A loop lysine, lying near a cluster of histidines and a tyrosine, marks the binding site on the target, a cupin domain-containing protein from Bacteroidota. The binder is an 82-residue minibinder. All structures here are computational predictions, and each outcome is computed from the modelled interface rather than measured.

Target sequence: MQIKIHDIEWKTGKVKGFLAKELLNLENGSLKLISAEPGNSYPMHTHPDKTEFAYVLEGHPQFKIGSSTYESSPGDCFIFPQKEHHAIINHTGGNCLMLIGAIKSV

Starting binder sequence: VEVQNFRLKSKRKALRFARRLRDYLRRRGLARNTTVSVRIDDEDNVWVKFVSSDEEAAIAAVAYLEDLDDDGDVTLVDASRQ

Predicted complex (target, then binder):
Amino acid sequence: MQIKIHDIEWKTGKVKGFLAKELLNLENGSLKLISAEPGNSYPMHTHPDKTEFAYVLEGHPQFKIGSSTYESSPGDCFIFPQKEHHAIINHTGGNCLMLIGAIKSV
Amino acid sequence: VEVQNFRLKSKRKALRFARRLRDYLRRRGLARNTTVSVRIDDEDNVWVKFVSSDEEAAIAAVAYLEDLDDDGDVTLVDASRQ
Repeated sequence: MQIKIHDIEWKTGKVKGFLAKELLNLENGSLKLISAEPGNSYPMHTHPDKTEFAYVLEGHPQFKIGSSTYESSPGDCFIFPQKEHHAIINHTGGNCLMLIGAIKSV
Repeated sequence: VEVQNFRLKSKRKALRFARRLRDYLRRRGLARNTTVSVRIDDEDNVWVKFVSSDEEAAIAAVAYLEDLDDDGDVTLVDASRQ
């Protein structure tokens, strides 16, 4: 089964400035393409029932994970363990593009 | 002091979101220092305003938003720390 990105529309997510294309939505996991518009942040939050990971495709988003803050570049990968607080920040003047995957725990 | 502003499509949806968010926070013991109110601005836009002195309540509110099934009906427009 092939998923063509051009057949999927960008949707405004639940946080201003974060657009998503849902690539995979399985019973035990998901994968989304996320665009973070300039000057927007996804506030600190946590997921009690899943582990997320982010793979940076474009731009230099900043990640807060627990008490640590990380700068990033394309090719960097981050893990947001289950129940760990995290935030995604685009303080830059350009869009940031990333894959966000999730694996649900039982 | 944590402030979050949510945009809703209608007053009815805003009242429902505010009630459910308050219930979610109450069940977690996070409601004591928190207010959740519905506001309509001068341009008839409908908002829910969250205010709390408790950072954990603010984190929980974003988690609640993430878990909603109603894609596109509610948007967190801004979040700030006073």

In the starting model, the binder's second helix lies against target K14, Y42 to H45, H47 and H85, while its fourth strand forms backbone hydrogen bonds with target K14 and K16. Mutations always refer to the binder. Each candidate is made from, and compared with, the incumbent, the best design up to that point.

## Candidate 1: E66Y

Binder E66, in the second helix, hydrogen-bonds to target Y42 and, through its backbone, to K14. It rests against Y42, H45 and H47, close to the like charge of target E52. Under E66Y, predicted binding is worse. The tyrosine forms hydrogen bonds with target K50 and E52 but abandons Y42, and binder A79 loses target P43. The new bonds apparently do not compensate for these losses.

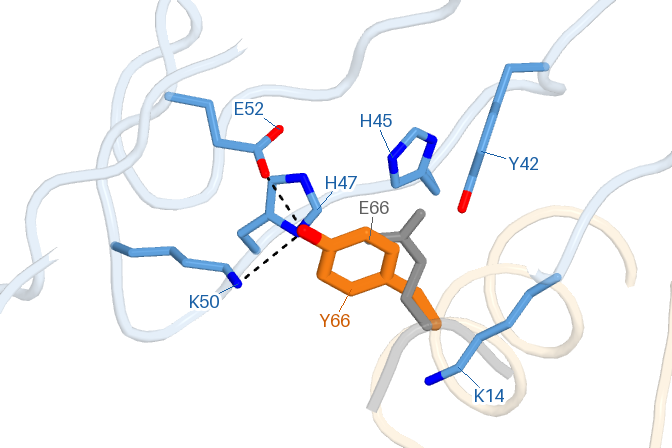
E66Y beside target K14, Y42, H45, H47, K50 and E52, with the old side chain gray, the new one orange and target residues blue. Throughout, dashed lines are the polar contacts of just the one model drawn; the text goes by what most predictions agree on, which may be fewer bonds.

## Candidate 2: A63F, L76Y, A79N

Binder A63, in the helix, grazes target H45 and T46. In the strand, L76 pairs with the backbone of target K14 and K16 and contacts V15 and P43, while A79 also meets P43. If these mutations are made, binding is likely to be far poorer. No reliable complex is predicted. Three larger side chains may crowd the interface, but their effects cannot be separated.

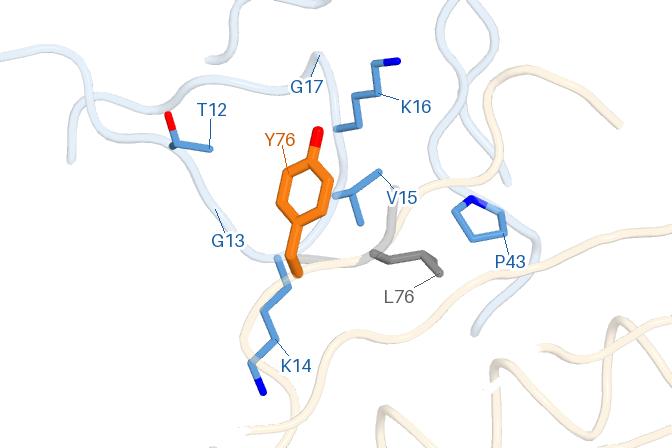
L76Y beside the target's T12 to G17 segment and P43.

## Candidate 3: L65K

Binder L65, in the helix, lies against target K14 and hydrogen-bonds to it through the backbone. For the L65K variant, the interface is predicted to bind far worse. The binder has no dependable placement on the target. Losing leucine's compact hydrophobic shape may be responsible, possibly compounded by a positive charge next to K14.

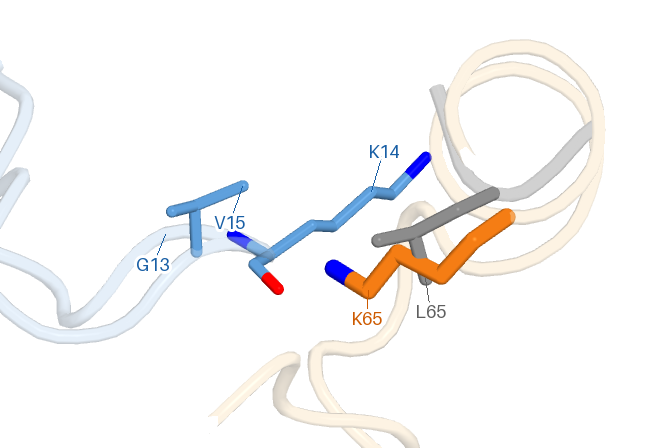
L65K, laid onto the earlier design's pose, beside target G13, K14 and V15.

## Candidate 4: V62I, L65A, D71E

Binder V62 sits on target P43 and H45, L65 contacts K14, and the loop residue D71 has no consistent partner. For the binder carrying these mutations, the predicted association is strongly disfavored relative to the incumbent. The model settles on no convincing arrangement. Trimming L65 to alanine could remove needed packing, although either accompanying mutation may contribute.

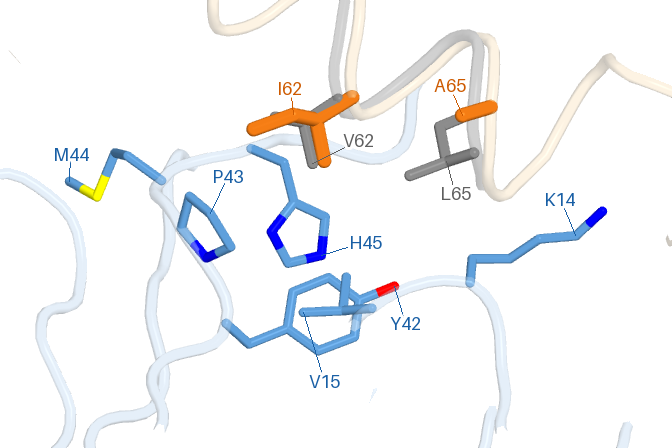
V62I and L65A near target K14, V15 and Y42 to H45.

## Candidate 5: L65W

Tryptophan replaces the binder leucine that lies against target K14. Under L65W, predicted binding is much worse. No trustworthy pose emerges. Hydrophobicity alone seems insufficient here, and the indole may be too large for the space leucine occupies.

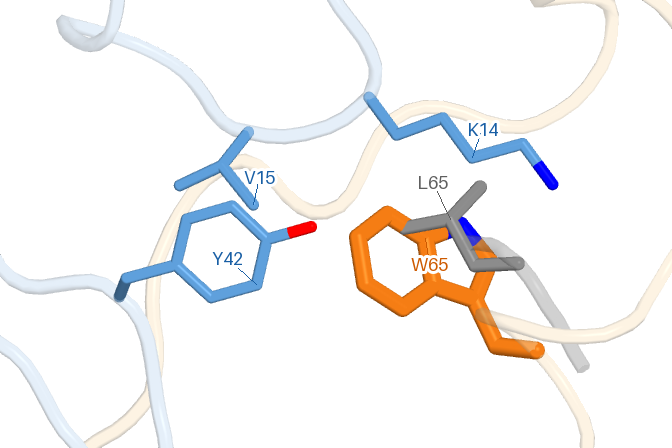
L65W beside target K14, V15 and Y42.

## Candidate 6: E66F

Phenylalanine replaces the binder glutamate that hydrogen-bonds to target Y42 and contacts H45 and H47. If E66F is made, binding is likely to be far poorer. The complex cannot be modelled with confidence. Phenylalanine brings the bulk of tyrosine without its hydroxyl, which suggests that this polar part of the target needs a hydrogen-bonding partner.

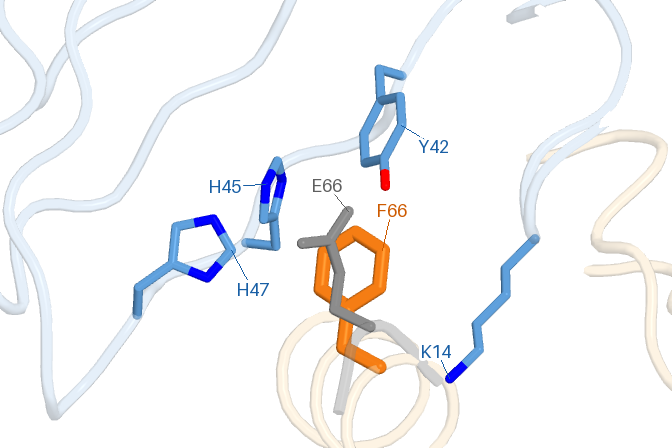
E66F beside target K14, Y42, H45 and H47.

## Candidate 7: L76I

Binder L76 joins the strand to the backbone of target K14 and K16 and touches both V15 and P43. For the L76I variant, the interface is predicted to bind worse. The backbone bonds and the V15 contact survive, but the P43 contact does not. Isoleucine branches closer to the main chain and probably cannot reach the proline as leucine does.

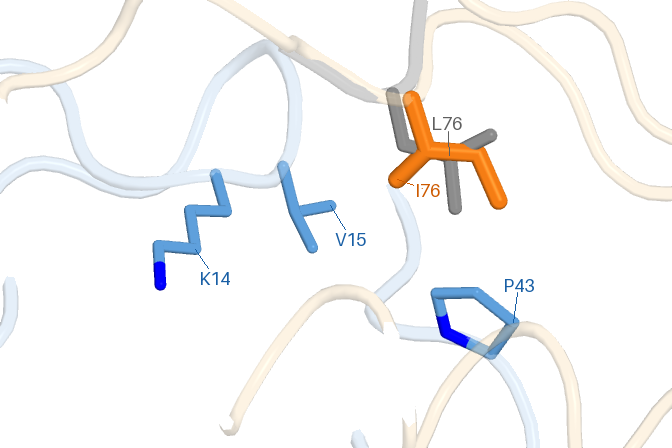
L76I beside target K14, V15 and P43.

## Candidate 8: T75I, V77E, A79F

In the binder strand, T75 contacts target K16, V77 only brushes it, and A79 meets P43. For the binder carrying these mutations, the predicted association is on par with the incumbent, which is retained. I75 shifts to target T12, E77 remains marginal to K16, and F79 covers S41 as well as P43. Binder D67 also comes near the like charge of target D49. Gains and losses may cancel, or each may be small.

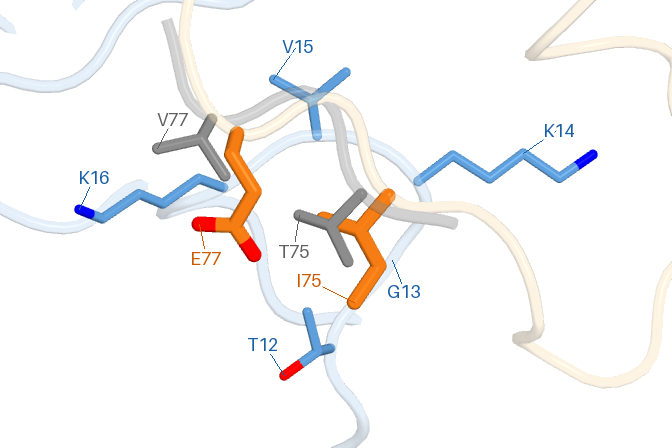
T75I and V77E along the target's T12 to K16 loop.

## Candidate 9: A63S

Binder A63 makes only glancing contact with target H45 and T46. Under A63S, predicted binding is far better, and this candidate becomes the incumbent. The serine settles against T46 and hydrogen-bonds to its backbone. The likely explanation is that a hydroxyl satisfies a polar main-chain group while adding very little volume.

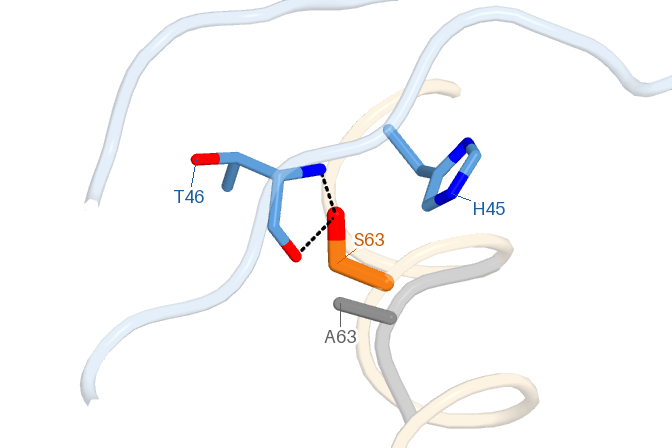
A63S beside target H45 and T46.

## Candidate 10: L65F

In the incumbent, now carrying S63, binder L65 still has both its packing and its backbone hydrogen bond with target K14. If L65F is made, binding is likely to be comparable, and the mutation is not kept. Phenylalanine stays against K14 but loses the hydrogen bond. The ring may supply enough nonpolar contact to offset that loss in this background.

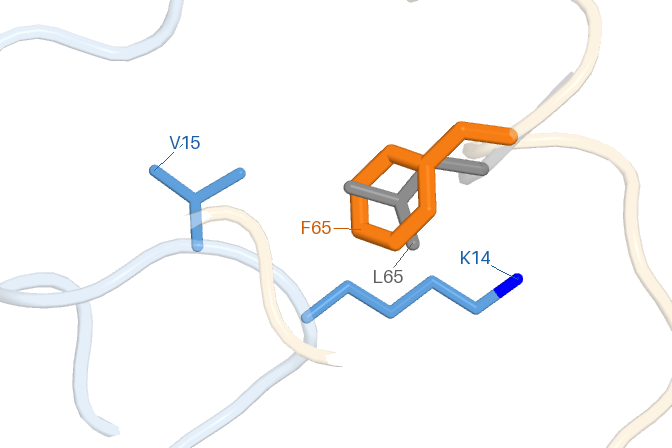
L65F beside target K14 and V15.

## Candidate 11: V74Q

Binder V74, in the fourth strand, scarcely reaches target K14. For the V74Q variant, the interface is predicted to bind worse. Glutamine has no persistent target contact, so the interface explains little. Valine favors strand conformations and may help position the neighboring binder residues T75 and L76.

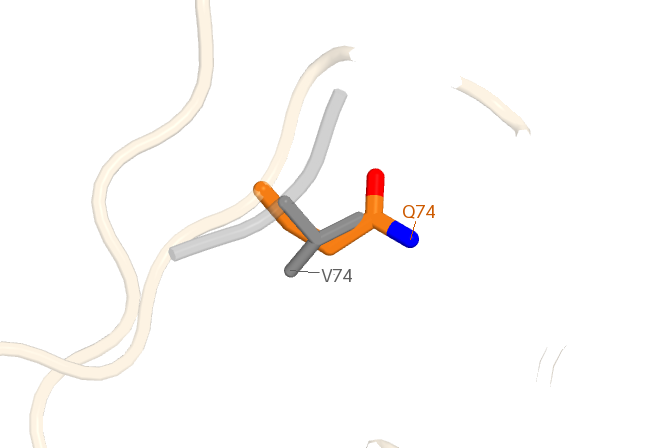
V74Q, with no target residue close enough to be drawn.

## Candidate 12: L68F

Binder L68, in the loop after the helix, forms a backbone hydrogen bond with target K14. For the binder carrying L68F, the predicted association is on par with the incumbent, so leucine stays. F68 has no lasting contact with the target, which suggests that this particular bond contributes little.

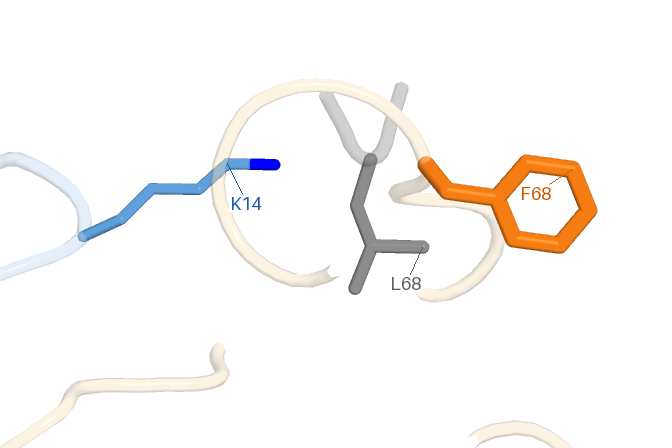
L68F near target K14.

## Candidate 13: D67G

Binder D67, at the end of the helix, lightly touches target K14, H47 and P48. Under D67G, predicted binding is better, and the mutation joins A63S in the incumbent. Glycine only grazes K14, but binder D70 now rests on that lysine. Added flexibility may let the following loop approach the target. Removing a negative charge that can stray near target D49 may also help.

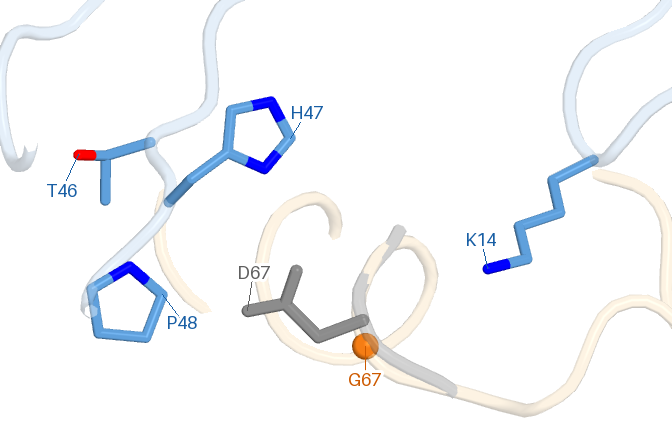
D67G beside target K14, T46, H47 and P48.

## Candidate 14: L65F

Binder L65, still packed against and hydrogen-bonded to target K14, is now replaced in the presence of G67. If L65F is made here, binding is likely to be poorer. F65 again touches K14 without the hydrogen bond. In addition, binder D70 loses K14, and T75 loses target V15 and K16. The ring seems to disturb the loop and strand in this background, so its earlier tolerance does not carry over.

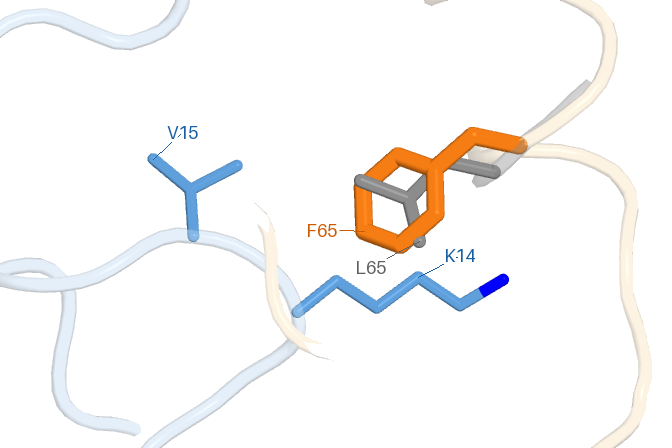
L65F in the G67 background, beside target K14 and V15.

## Candidate 15: E66Q, D70Y, T75Y

Binder E66 hydrogen-bonds to target Y42 and K14 and contacts H45 and H47, D70 rests on K14, and T75 meets V15 and K16. For this variant, the interface is predicted to bind far worse. Q66 preserves the glutamate's contacts, Y70 hydrogen-bonds to the backbone of target T12 and covers G13 and K14, and Y75 exchanges V15 for K14. These contacts do not account for so large a decline. Two negative charges disappear near target lysines and histidines, which may matter, but no mutation is isolated.

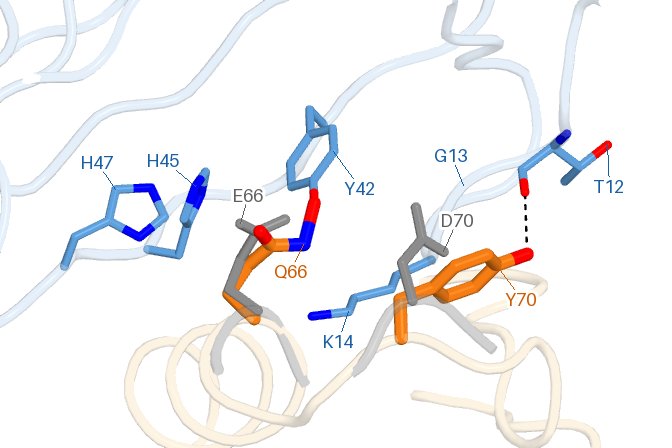
E66Q and D70Y near target T12, G13, K14, Y42, H45 and H47.

## Candidate 16: L65E

Glutamate replaces binder L65, with its side-chain contact and backbone hydrogen bond to target K14. For the binder carrying L65E, the predicted association is disfavored relative to the incumbent. E65 still touches K14, but the hydrogen bond is lost, as is the contact from binder D70. Binder E66 gains a hydrogen bond to target H47. Since neither charge helps at position 65, leucine's shape and nonpolar surface probably matter more than pairing with the lysine's charge.

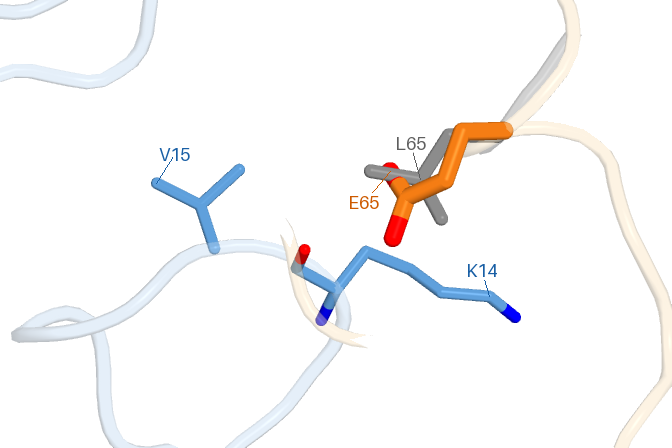
L65E beside target K14 and V15.

## Candidate 17: I59V

Binder I59, earlier in the helix, lies against target M44, H45 and H85. Under I59V, predicted binding is essentially unaffected, and the incumbent stands. Valine keeps all three partners, and binder S63 gains a further hydrogen bond to target T46. A slightly smaller branched side chain appears sufficient for this patch.

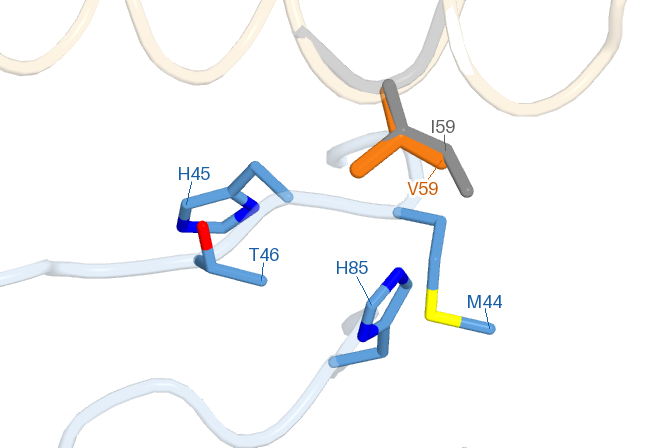
I59V beside target M44, H45, T46 and H85.

## Candidate 18: L8V, E66D, T75I

Binder L8, in the first strand, has no regular target contact. E66 hydrogen-bonds to target Y42 and K14 and lies against Y42, H45 and H47, while T75 touches V15 and K16. If these mutations are made, binding is likely to be better, and all three enter the incumbent. D66 gives up the K14 bond but hydrogen-bonds to both Y42 and H47 and still contacts H45. I75 adds target T12, and V8 stays out of the interface. A shorter acid may fit the polar cluster better, and isoleucine may cover more of the loop, but neither can be credited alone.

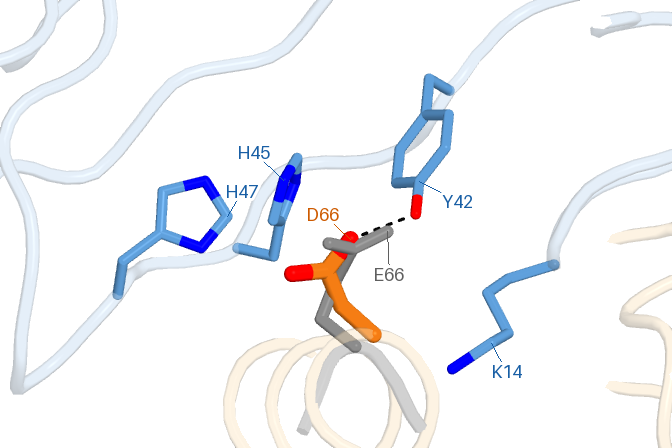
E66D beside target K14, Y42, H45 and H47.

## Candidate 19: D70Y

In the incumbent, the binder loop residue D70 makes only slight contact with target K14. For the D70Y variant, the interface is predicted to bind worse. As in candidate 15, tyrosine hydrogen-bonds to the backbone of target T12 and lies over G13 and K14. The added contacts do not explain the decline, though an acid near K14 may be worth more than the extra surface.

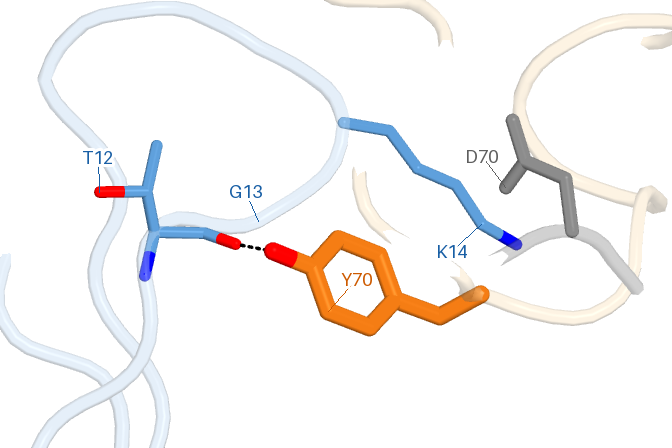
D70Y beside target T12, G13 and K14.

## What the predictions favor

The best design is candidate 18, which carries L8V, A63S, E66D, D67G and T75I. Its interface is modelled with confidence, and its predicted binding is far better than that of the starting design.

Final binder sequence: VEVQNFRVKSKRKALRFARRLRDYLRRRGLARNTTVSVRIDDEDNVWVKFVSSDEEAAIAAVSYLDGLDDDGDVILVDASRQ

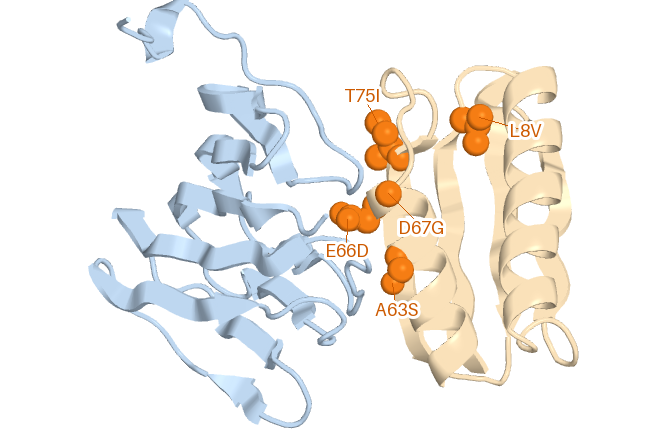
The final complex, with the target pale blue, the binder pale orange and side chains that differ from the start as orange spheres.

Against the target's histidine-rich stretch, the predictions favor small polar side chains on the binder helix. Serine at 63 bonds to the backbone of T46 and gives the largest single gain. Position 66 suits a carboxylate directed at Y42, with the final aspartate also reaching H47, and glycine is preferred to aspartate at 67. Aliphatic residues complete this face, with isoleucine or valine at 59 against target M44 and H85, and V62 against P43 and H45.

Along the target's K14 loop, the models favor leucine at binder 65, against the lysine, and leucine at 76, which pairs with the backbone of K14 and K16 while reaching V15 and P43. Isoleucine at 75 covers target T12, V15 and K16, although its separate value is untested, and valine is preferred to glutamine at 74.

The predictions argue against aromatic rings at binder 66, charged or bulkier residues at 65, isoleucine at 76 and tyrosine at 70. On this target, extra contacts from a large side chain are a poor guide to predicted binding, and the gains come with side chains of modest size.